Mutating a nanobody against a Lentisphaera protein

The target is a copper amine oxidase-like N-terminal domain-containing protein from Lentisphaera.

Target sequence: MRKNILIFALLSALSFSCINTPANLKNEEGQYVARNGKVIVHLDKQATDLFYPSLKYLADDLGAQITYSSKTKLAMQGKLDKGYEVSIELEQKLKSVCEVRVYSSRHKKPNDILSNQVISELLPLLQ

Starting nanobody, numbered sequentially: DVQLQASGGGSVQAGGSLRLSCVASQNVLTNGLAGWYRQVPGSQRERVALIIASFTFYAGSVEGRFTISRDNAKNSIYLQMNNLKPEDSAVYYCRALKGRTYWGQGTQVTVSS

Modelled complex:
Amino acid sequence: MRKNILIFALLSALSFSCINTPANLKNEEGQYVARNGKVIVHLDKQATDLFYPSLKYLADDLGAQITYSSKTKLAMQGKLDKGYEVSIELEQKLKSVCEVRVYSSRHKKPNDILSNQVISELLPLLQ
Amino acid sequence: DVQLQASGGGSVQAGGSLRLSCVASQNVLTNGLAGWYRQVPGSQRERVALIIASFTFYAGSVEGRFTISRDNAKNSIYLQMNNLKPEDSAVYYCRALKGRTYWGQGTQVTVSS
């Protein structure tokens, strides 16, 4: 059984071990796999190109009140009612690979389900 | 082409209720981000209620009085508006986000004191 291929086969980080994936993990129901409120996906994009589309999603589409944004740090955070918060971070991992991290919480407790839904809405907008 | 049809607006006395409906001609209102917005002439369109999957979010001015809901089988969303106030008078628009934004044409709500 090749769990490493299915879960986290990384291209360049494991070139010495020949399997590379910062896998865009989904469960059996086709939902992204958040852990402790965070979901991490990788895109063949430049992180700097994804900043404003991500911010637009958070502010305009999700309707969050932006409480933090920094184009230098490639990070943003917004608040929603009922104690929900959503954060998006972007990081250039390889020359062609951007890591997108979504974190959601309710009253400071991690919320996996919201993070899964946010990334599902966000990714089509970034590609 | 995708079309959103909003309906259910009308005139009502303050304290009354209305139920708005929005149906899409194609599958753009299921499971994704959808919502209700309103606009008074001369003002920007404002978000009233949002649904993403099973999560619901509301503007503070309508919290506790309005309820957004979704029926995936009917490709529809609804806005139940209770305890209506004159300041709720506006044109109400439904919106769907599925790869791009889709807007309905709006339905007028008028609340008289």
């Amino acid at each position: 059984m090749r769990k490493n291929i299915l879960i986290f086969a990384l291209l360049s980080a494991l070139s010495f071990s020949c399997i590379n994936t910062p896998a865009n993990l989904k469960n059996e129901e086709g939902q992204y796999v958040a852990r402790n409120g965070k979901v991490i996906v990788h895109l063949d994009k430049q992180a700097t190109d994804l900043f404003y589309p991500s911010l637009k999603y958070l502010a305009d589409d999700l309707g969050a009140q932006i409480t933090y944004s920094s184009k230098t740090k490639l990070a943003m955070q917004g608040k929603l009612d009922k104690g929900y918060e959503v954060s998006i971070e972007l990081e250039q991992k390889l020359k062609s690979v951007c890591e997108v991290r979504v974190y959601s919480s309710r009253h400071k407790k991690p919320n996996d389900i919201l993070s899964n839904q946010v990334i599902s809405e966000l990714l089509p907008l970034l590609q | 082409d995708v079309q959103l049809q909003a309906s259910g607006g009308g005139s009502v006395q303050a304290g009354g209720s209305l139920r708005l409906s929005c149906v899409a001609s194609q599958n753009v209102l299921t499971n994704g981000l959808a919502g209700w917005y309103r606009q008074v002439p001369g003002s920007q369109r404002e978000r009233v209620a949002l649904i993403i999957a099973s999560f619901t979010f509301y503007a503070g001015s309508v919290e506790g009085r309005f309820t957004i809901s979704r029926d995936n089988a009917k490709n529809s969303i609804y806005l139940q508006m209770n305890n209506l106030k004159p300041e709720d008078s506006a044109v109400y628009y439904c919106r769907a986000l599925k790869g791009r934004t889709y807007w309905g044409q709006g339905t007028q709500v008028t609340v008289s004191s």

All structures and binding effects here are computed predictions, not measurements.

1. Q: Relative to the starting template, is F57Q predicted to bind more tightly or more loosely? A: Far more loosely. The binder's F57, in CDR2, rests against target strand residues L80, D81 and Y84. With glutamine, no reliable binding pose emerges, suggesting that a polar amide cannot replace the aromatic ring on this patch.

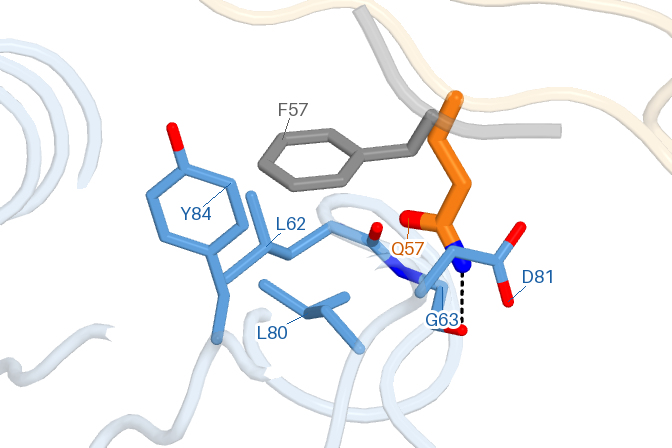
F57Q beside target L80, D81 and Y84, with the old side chain gray, the new one orange and the target blue. Throughout, dashed lines are the polar contacts of just the one model drawn; only those that persist from model to model count as bonds in the text.

2. Q: F57K would impair recognition of the target. True? A: True, predicted recognition is badly impaired, and the model settles on no convincing complex. Lysine might pair with target D81, but its flexible chain probably cannot cover L80 and Y84 as the ring does.

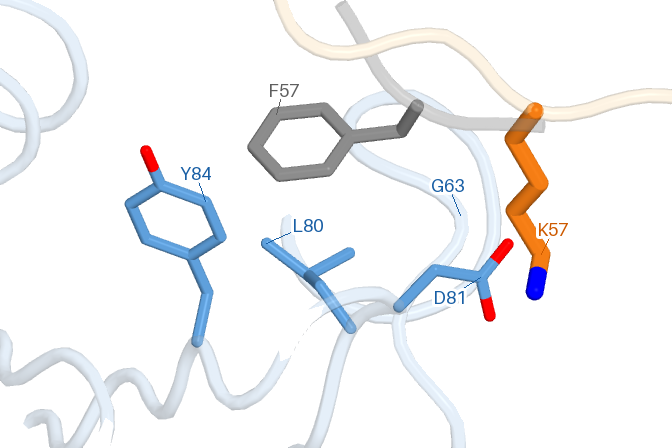
F57K beside target L80, D81 and Y84.

3. Q: Is the G32R mutant predicted to bind more tightly than the template? A: No, about as tightly. The binder's G32, in CDR1, only grazes target E121. Arginine grazes Q117 as well but forms no salt bridge with E121, so its charge appears to go unused. Glycine stays.

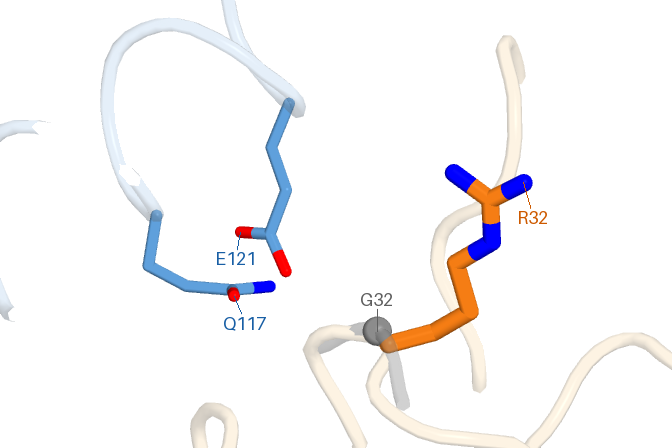
G32R beside target Q117 and E121.

4. Q: Would you expect I52L to loosen the binder's hold? A: No, the modelled hold tightens, and this mutant becomes the template. In CDR2, isoleucine lies against target helix residues L62, Q117 and E121, while leucine keeps only the last two. The contacts do not explain the gain, though leucine's different branching may fit more comfortably.

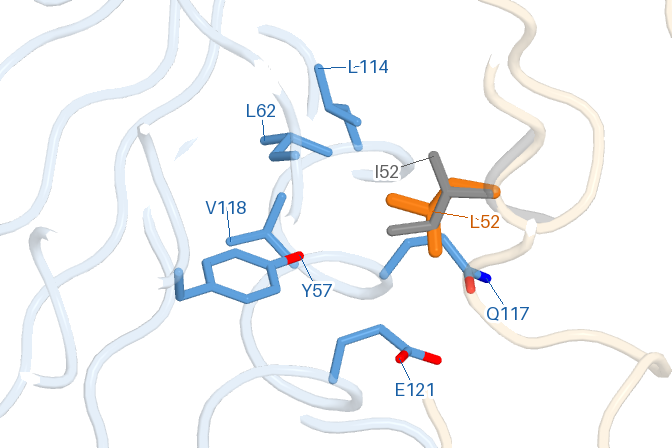
I52L beside target L62, Q117 and E121.

5. Q: Is L97M beneficial, detrimental or neutral? A: Detrimental to predicted binding, so leucine stays. Both side chains at this CDR3 position meet target Y57, D61 and L125, leaving the contacts no guide to the loss. The more flexible methionine may cost more to hold in place.

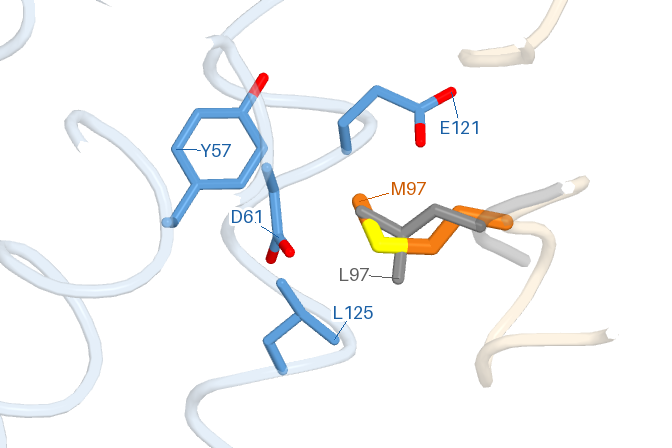
L97M beside target Y57, D61 and L125.

6. Q: Is R95M a tighter or a looser binder than the template? A: Much looser, as predicted, with no dependable pose. The binder's R95, in CDR3, leans on target D61 and forms a salt bridge with it. Methionine is long but uncharged, so the missing charge pair is the likely cause.

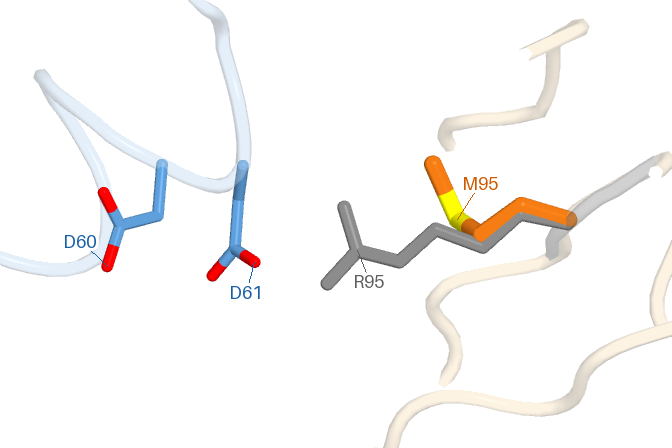
R95M, laid onto the earlier design's pose, beside target D60 and D61.

7. Q: F55I would impair recognition. True? A: Not true; predicted recognition stays steady. The binder's F55, in CDR2, nestles against target Y84, I113, L114 and Q117. Isoleucine keeps all but Q117, while binder L33 slips off target D61. An aliphatic side chain seems adequate on this largely hydrophobic patch, but the template retains F55.

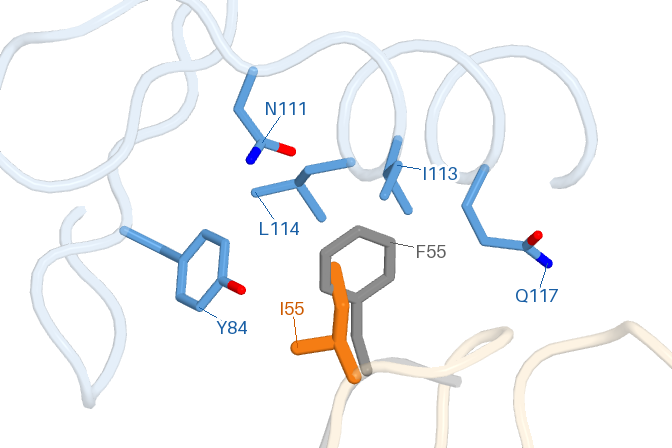
F55I beside target Y84, I113, L114 and Q117.

8. Q: Does the F55G mutant bind more tightly than the template? A: No, it is predicted to bind far less tightly, and the model cannot place it with confidence. Glycine leaves no side chain to cover target Y84, I113 and L114. Since isoleucine is tolerated, hydrophobic bulk probably matters more here than aromaticity.

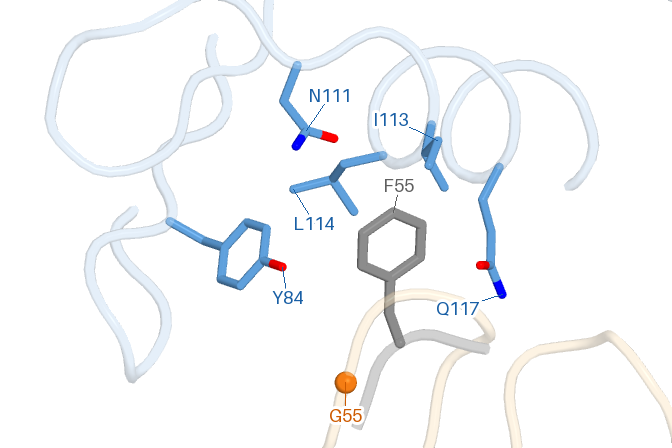
F55G beside target Y84, I113 and L114.

9. Q: Would you expect L52S to loosen the hold? A: Yes, the computed hold loosens sharply, and no trustworthy pose remains. The binder's L52 lies along target Q117 and E121. Although both are polar, their side chains have carbon stems that leucine or isoleucine can cover and serine is probably too small to reach.

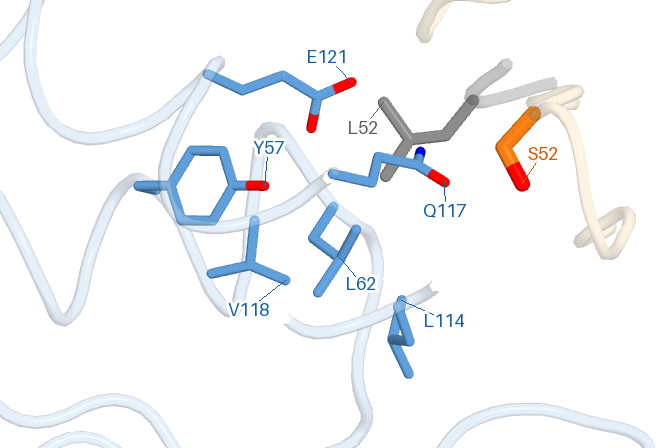
L52S beside target Q117 and E121.

10. Q: Which label suits L50F: beneficial, detrimental or neutral? A: Strongly detrimental in the prediction. The binder's L50, in CDR2, makes a hydrophobic contact with target L62, whereas the mutant yields no credible complex. Phenylalanine is also hydrophobic, so the ring's size or shape is the likely obstacle.

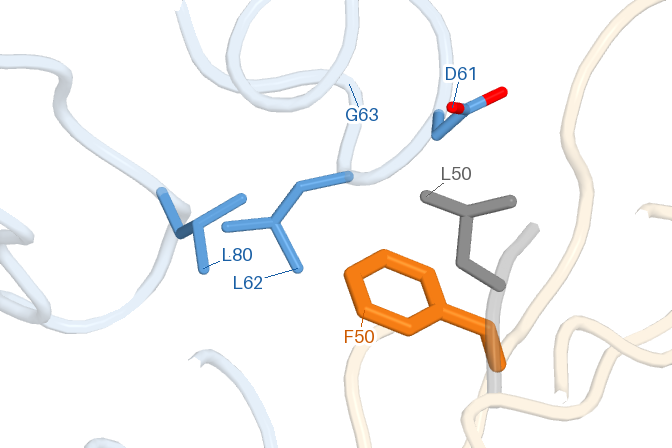
L50F beside target D61, L62, G63 and L80.

11. Q: Relative to the template, is L33N tighter or looser? A: Tighter by prediction, and it becomes the template. In CDR1, L33 touches target D61, L62 and E121, and its backbone hydrogen-bonds to E121. Asparagine stays against E121 and hydrogen-bonds to both it and the D61 backbone, so a polar amide seems to suit this acidic spot. Framework contacts may also help: binder Y37 gains a hydrogen bond to the target D60 backbone, and binder R47 a salt bridge with D81. Meanwhile, binder A53 leaves target Q117, and binder R95 nears the like-charged target K56.

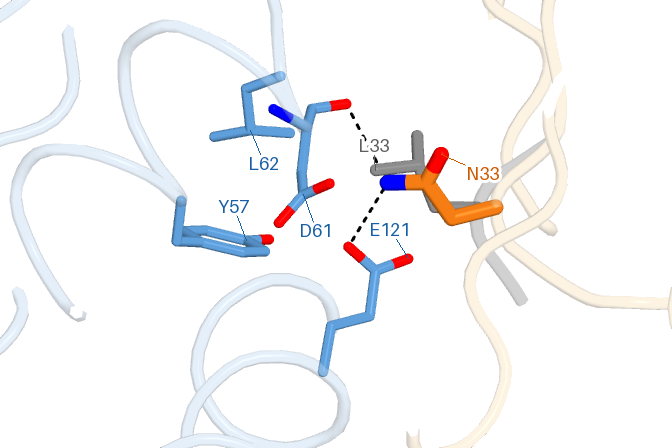
L33N beside target D61, L62 and E121.

12. Q: Y58Q would impair recognition. True? A: True, predicted recognition is severely impaired. This CDR2 position keeps its backbone hydrogen bond to target D81, and binder E63 even loses its unfavorable closeness to that acid. The contacts therefore leave the drop unexplained; the tyrosine ring may support the binder's own structure.

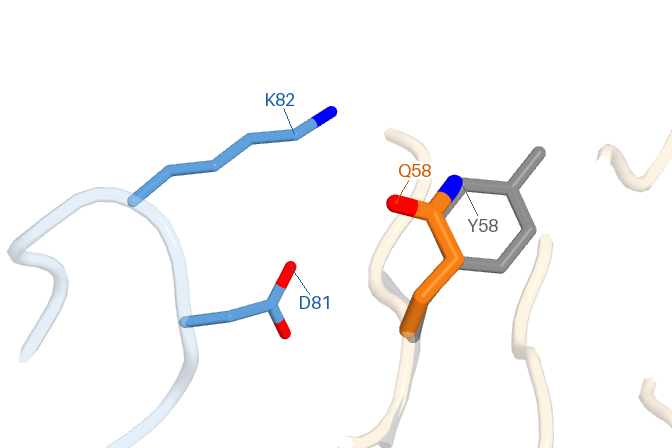
Y58Q beside target D81 and K82.

13. Q: Does the S54G mutant bind more tightly than the template? A: No, less tightly in the model. The binder's S54, in CDR2, just brushes target I113 and Q117, and glycine makes no lasting contact. Binder R47 loses its salt bridge with target D81, while binder R95 loses a hydrogen bond to the D60 backbone and moves away from K56. Serine may help set the loop's shape.

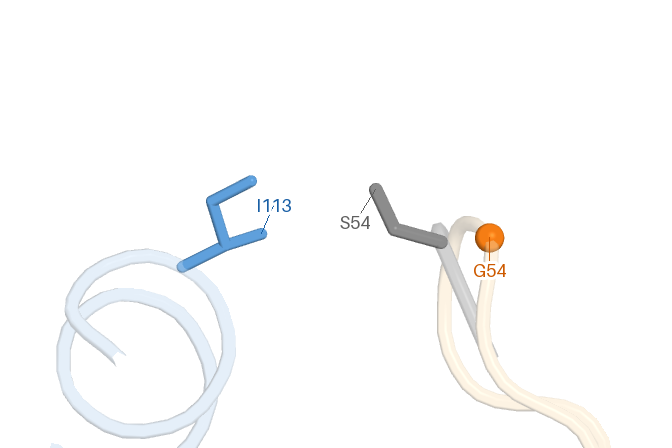
S54G beside target I113.

14. Q: Would you expect T101H to loosen the hold? A: No, it tightens the predicted hold and becomes the template. In CDR3, threonine hardly reaches target D61. Histidine hydrogen-bonds to D61 and presses against it and L125, so its polar ring plausibly serves both an acid and a hydrophobic neighbor. The binder's R47 and R95 lose the same contacts as in S54G, suggesting that those are dispensable.

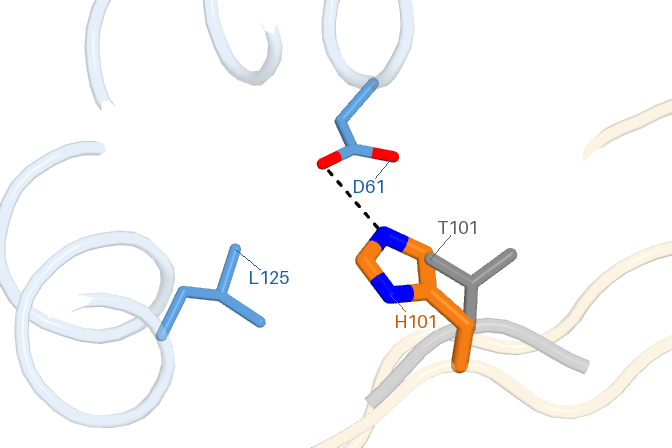
T101H beside target D61 and L125.

15. Q: Is F57D beneficial, detrimental or neutral? A: Highly detrimental to predicted binding. The binder's F57 now covers target L80, D81, Y84 and L114. Aspartate gives up that packing and sets a negative charge beside D81. Binder R47 also loses hydrogen bonds to the target L62 and G63 backbones, and binder F55 leaves I113, although binder L97 gains contact with E121. As with glutamine and lysine, losing the ring is probably the main cost.

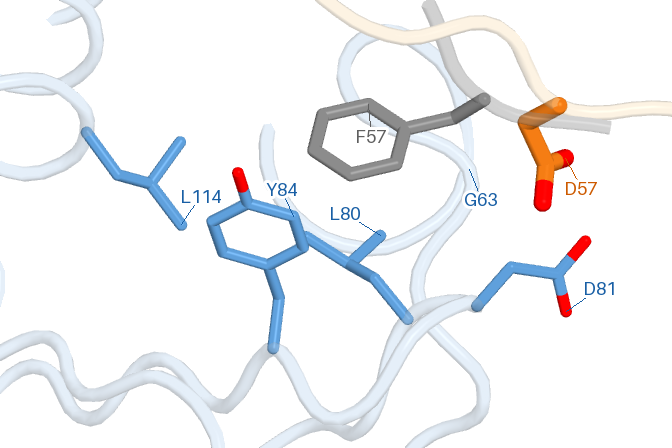
F57D beside target L80, D81, Y84 and L114.

16. Q: Is A34V tighter or looser than the template? A: Neither; predicted affinity roughly matches, and alanine stays. Neither side chain at this CDR1 position steadily touches the target. Binder Y37 gains a hydrogen bond to the target D61 backbone, and binder L52 and A53 meet target E121 and Q117 respectively, without evident benefit.

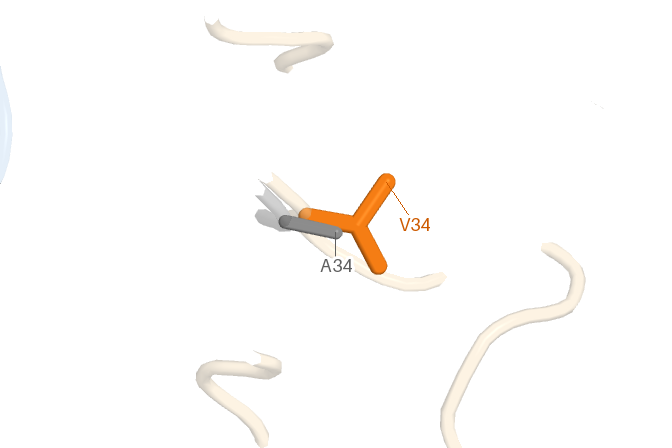
A34V, with no target residue close enough to be drawn.

17. Q: S54I would impair recognition. True? A: True, predicted recognition is impaired. Serine skims target I113, but isoleucine finds no stable contact. Binder F57 loses target L114, while binder L97 gains E121. With both smaller and larger replacements faring worse, serine may act through the conformation of CDR2.

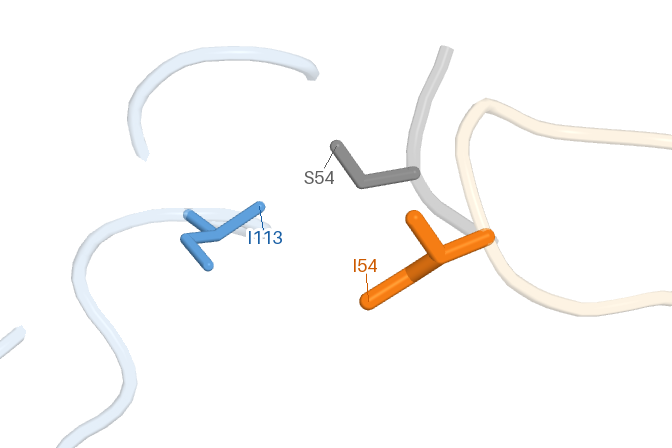
S54I beside target I113.

The best design carries L33N/I52L/T101H. It has a confidently modelled interface and is predicted to bind far better than the starting nanobody.

Final sequence: DVQLQASGGGSVQAGGSLRLSCVASQNVLTNGNAGWYRQVPGSQRERVALILASFTFYAGSVEGRFTISRDNAKNSIYLQMNNLKPEDSAVYYCRALKGRHYWGQGTQVTVSS

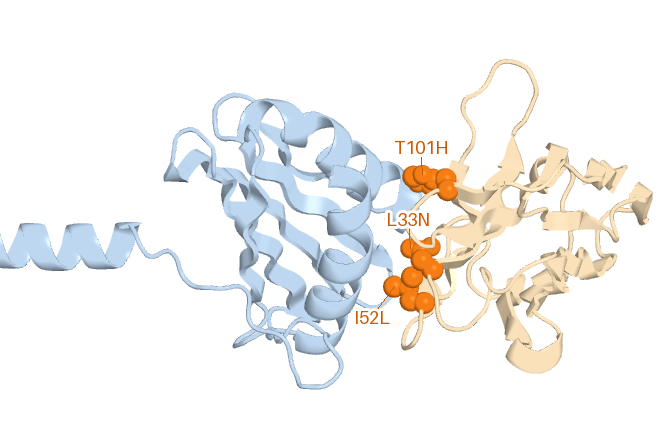
The final complex, with the target pale blue, the binder pale orange and the side chains that differ from the start as orange spheres.

Against this target, the predictions favor hydrophobic side chains in CDR2. Binder position 57 prefers phenylalanine over target L80, Y84 and L114, and position 55 needs bulk, from phenylalanine or isoleucine, over Y84, I113 and L114. Leucine suits binder position 50 against target L62, position 52 against Q117 and, in CDR3, position 97 against Y57, D61 and L125.

The target's acids favor polar partners: binder R95 and H101 at D61, and N33 at E121. Hydrogen bonds from binder Y37, R47 and T56 to target D60, L62/G63 and K82 respectively complete the interface, though these positions are untested. Binder S54 and Y58 are worth keeping, for reasons their contacts do not reveal.

The predictions argue against polar or charged residues at binder position 57, shrinking 52 or 55, a bulky ring at 50, methionine at 97 and removing the charge at 95. Arginine at 32 and valine at 34 bring no predicted gain.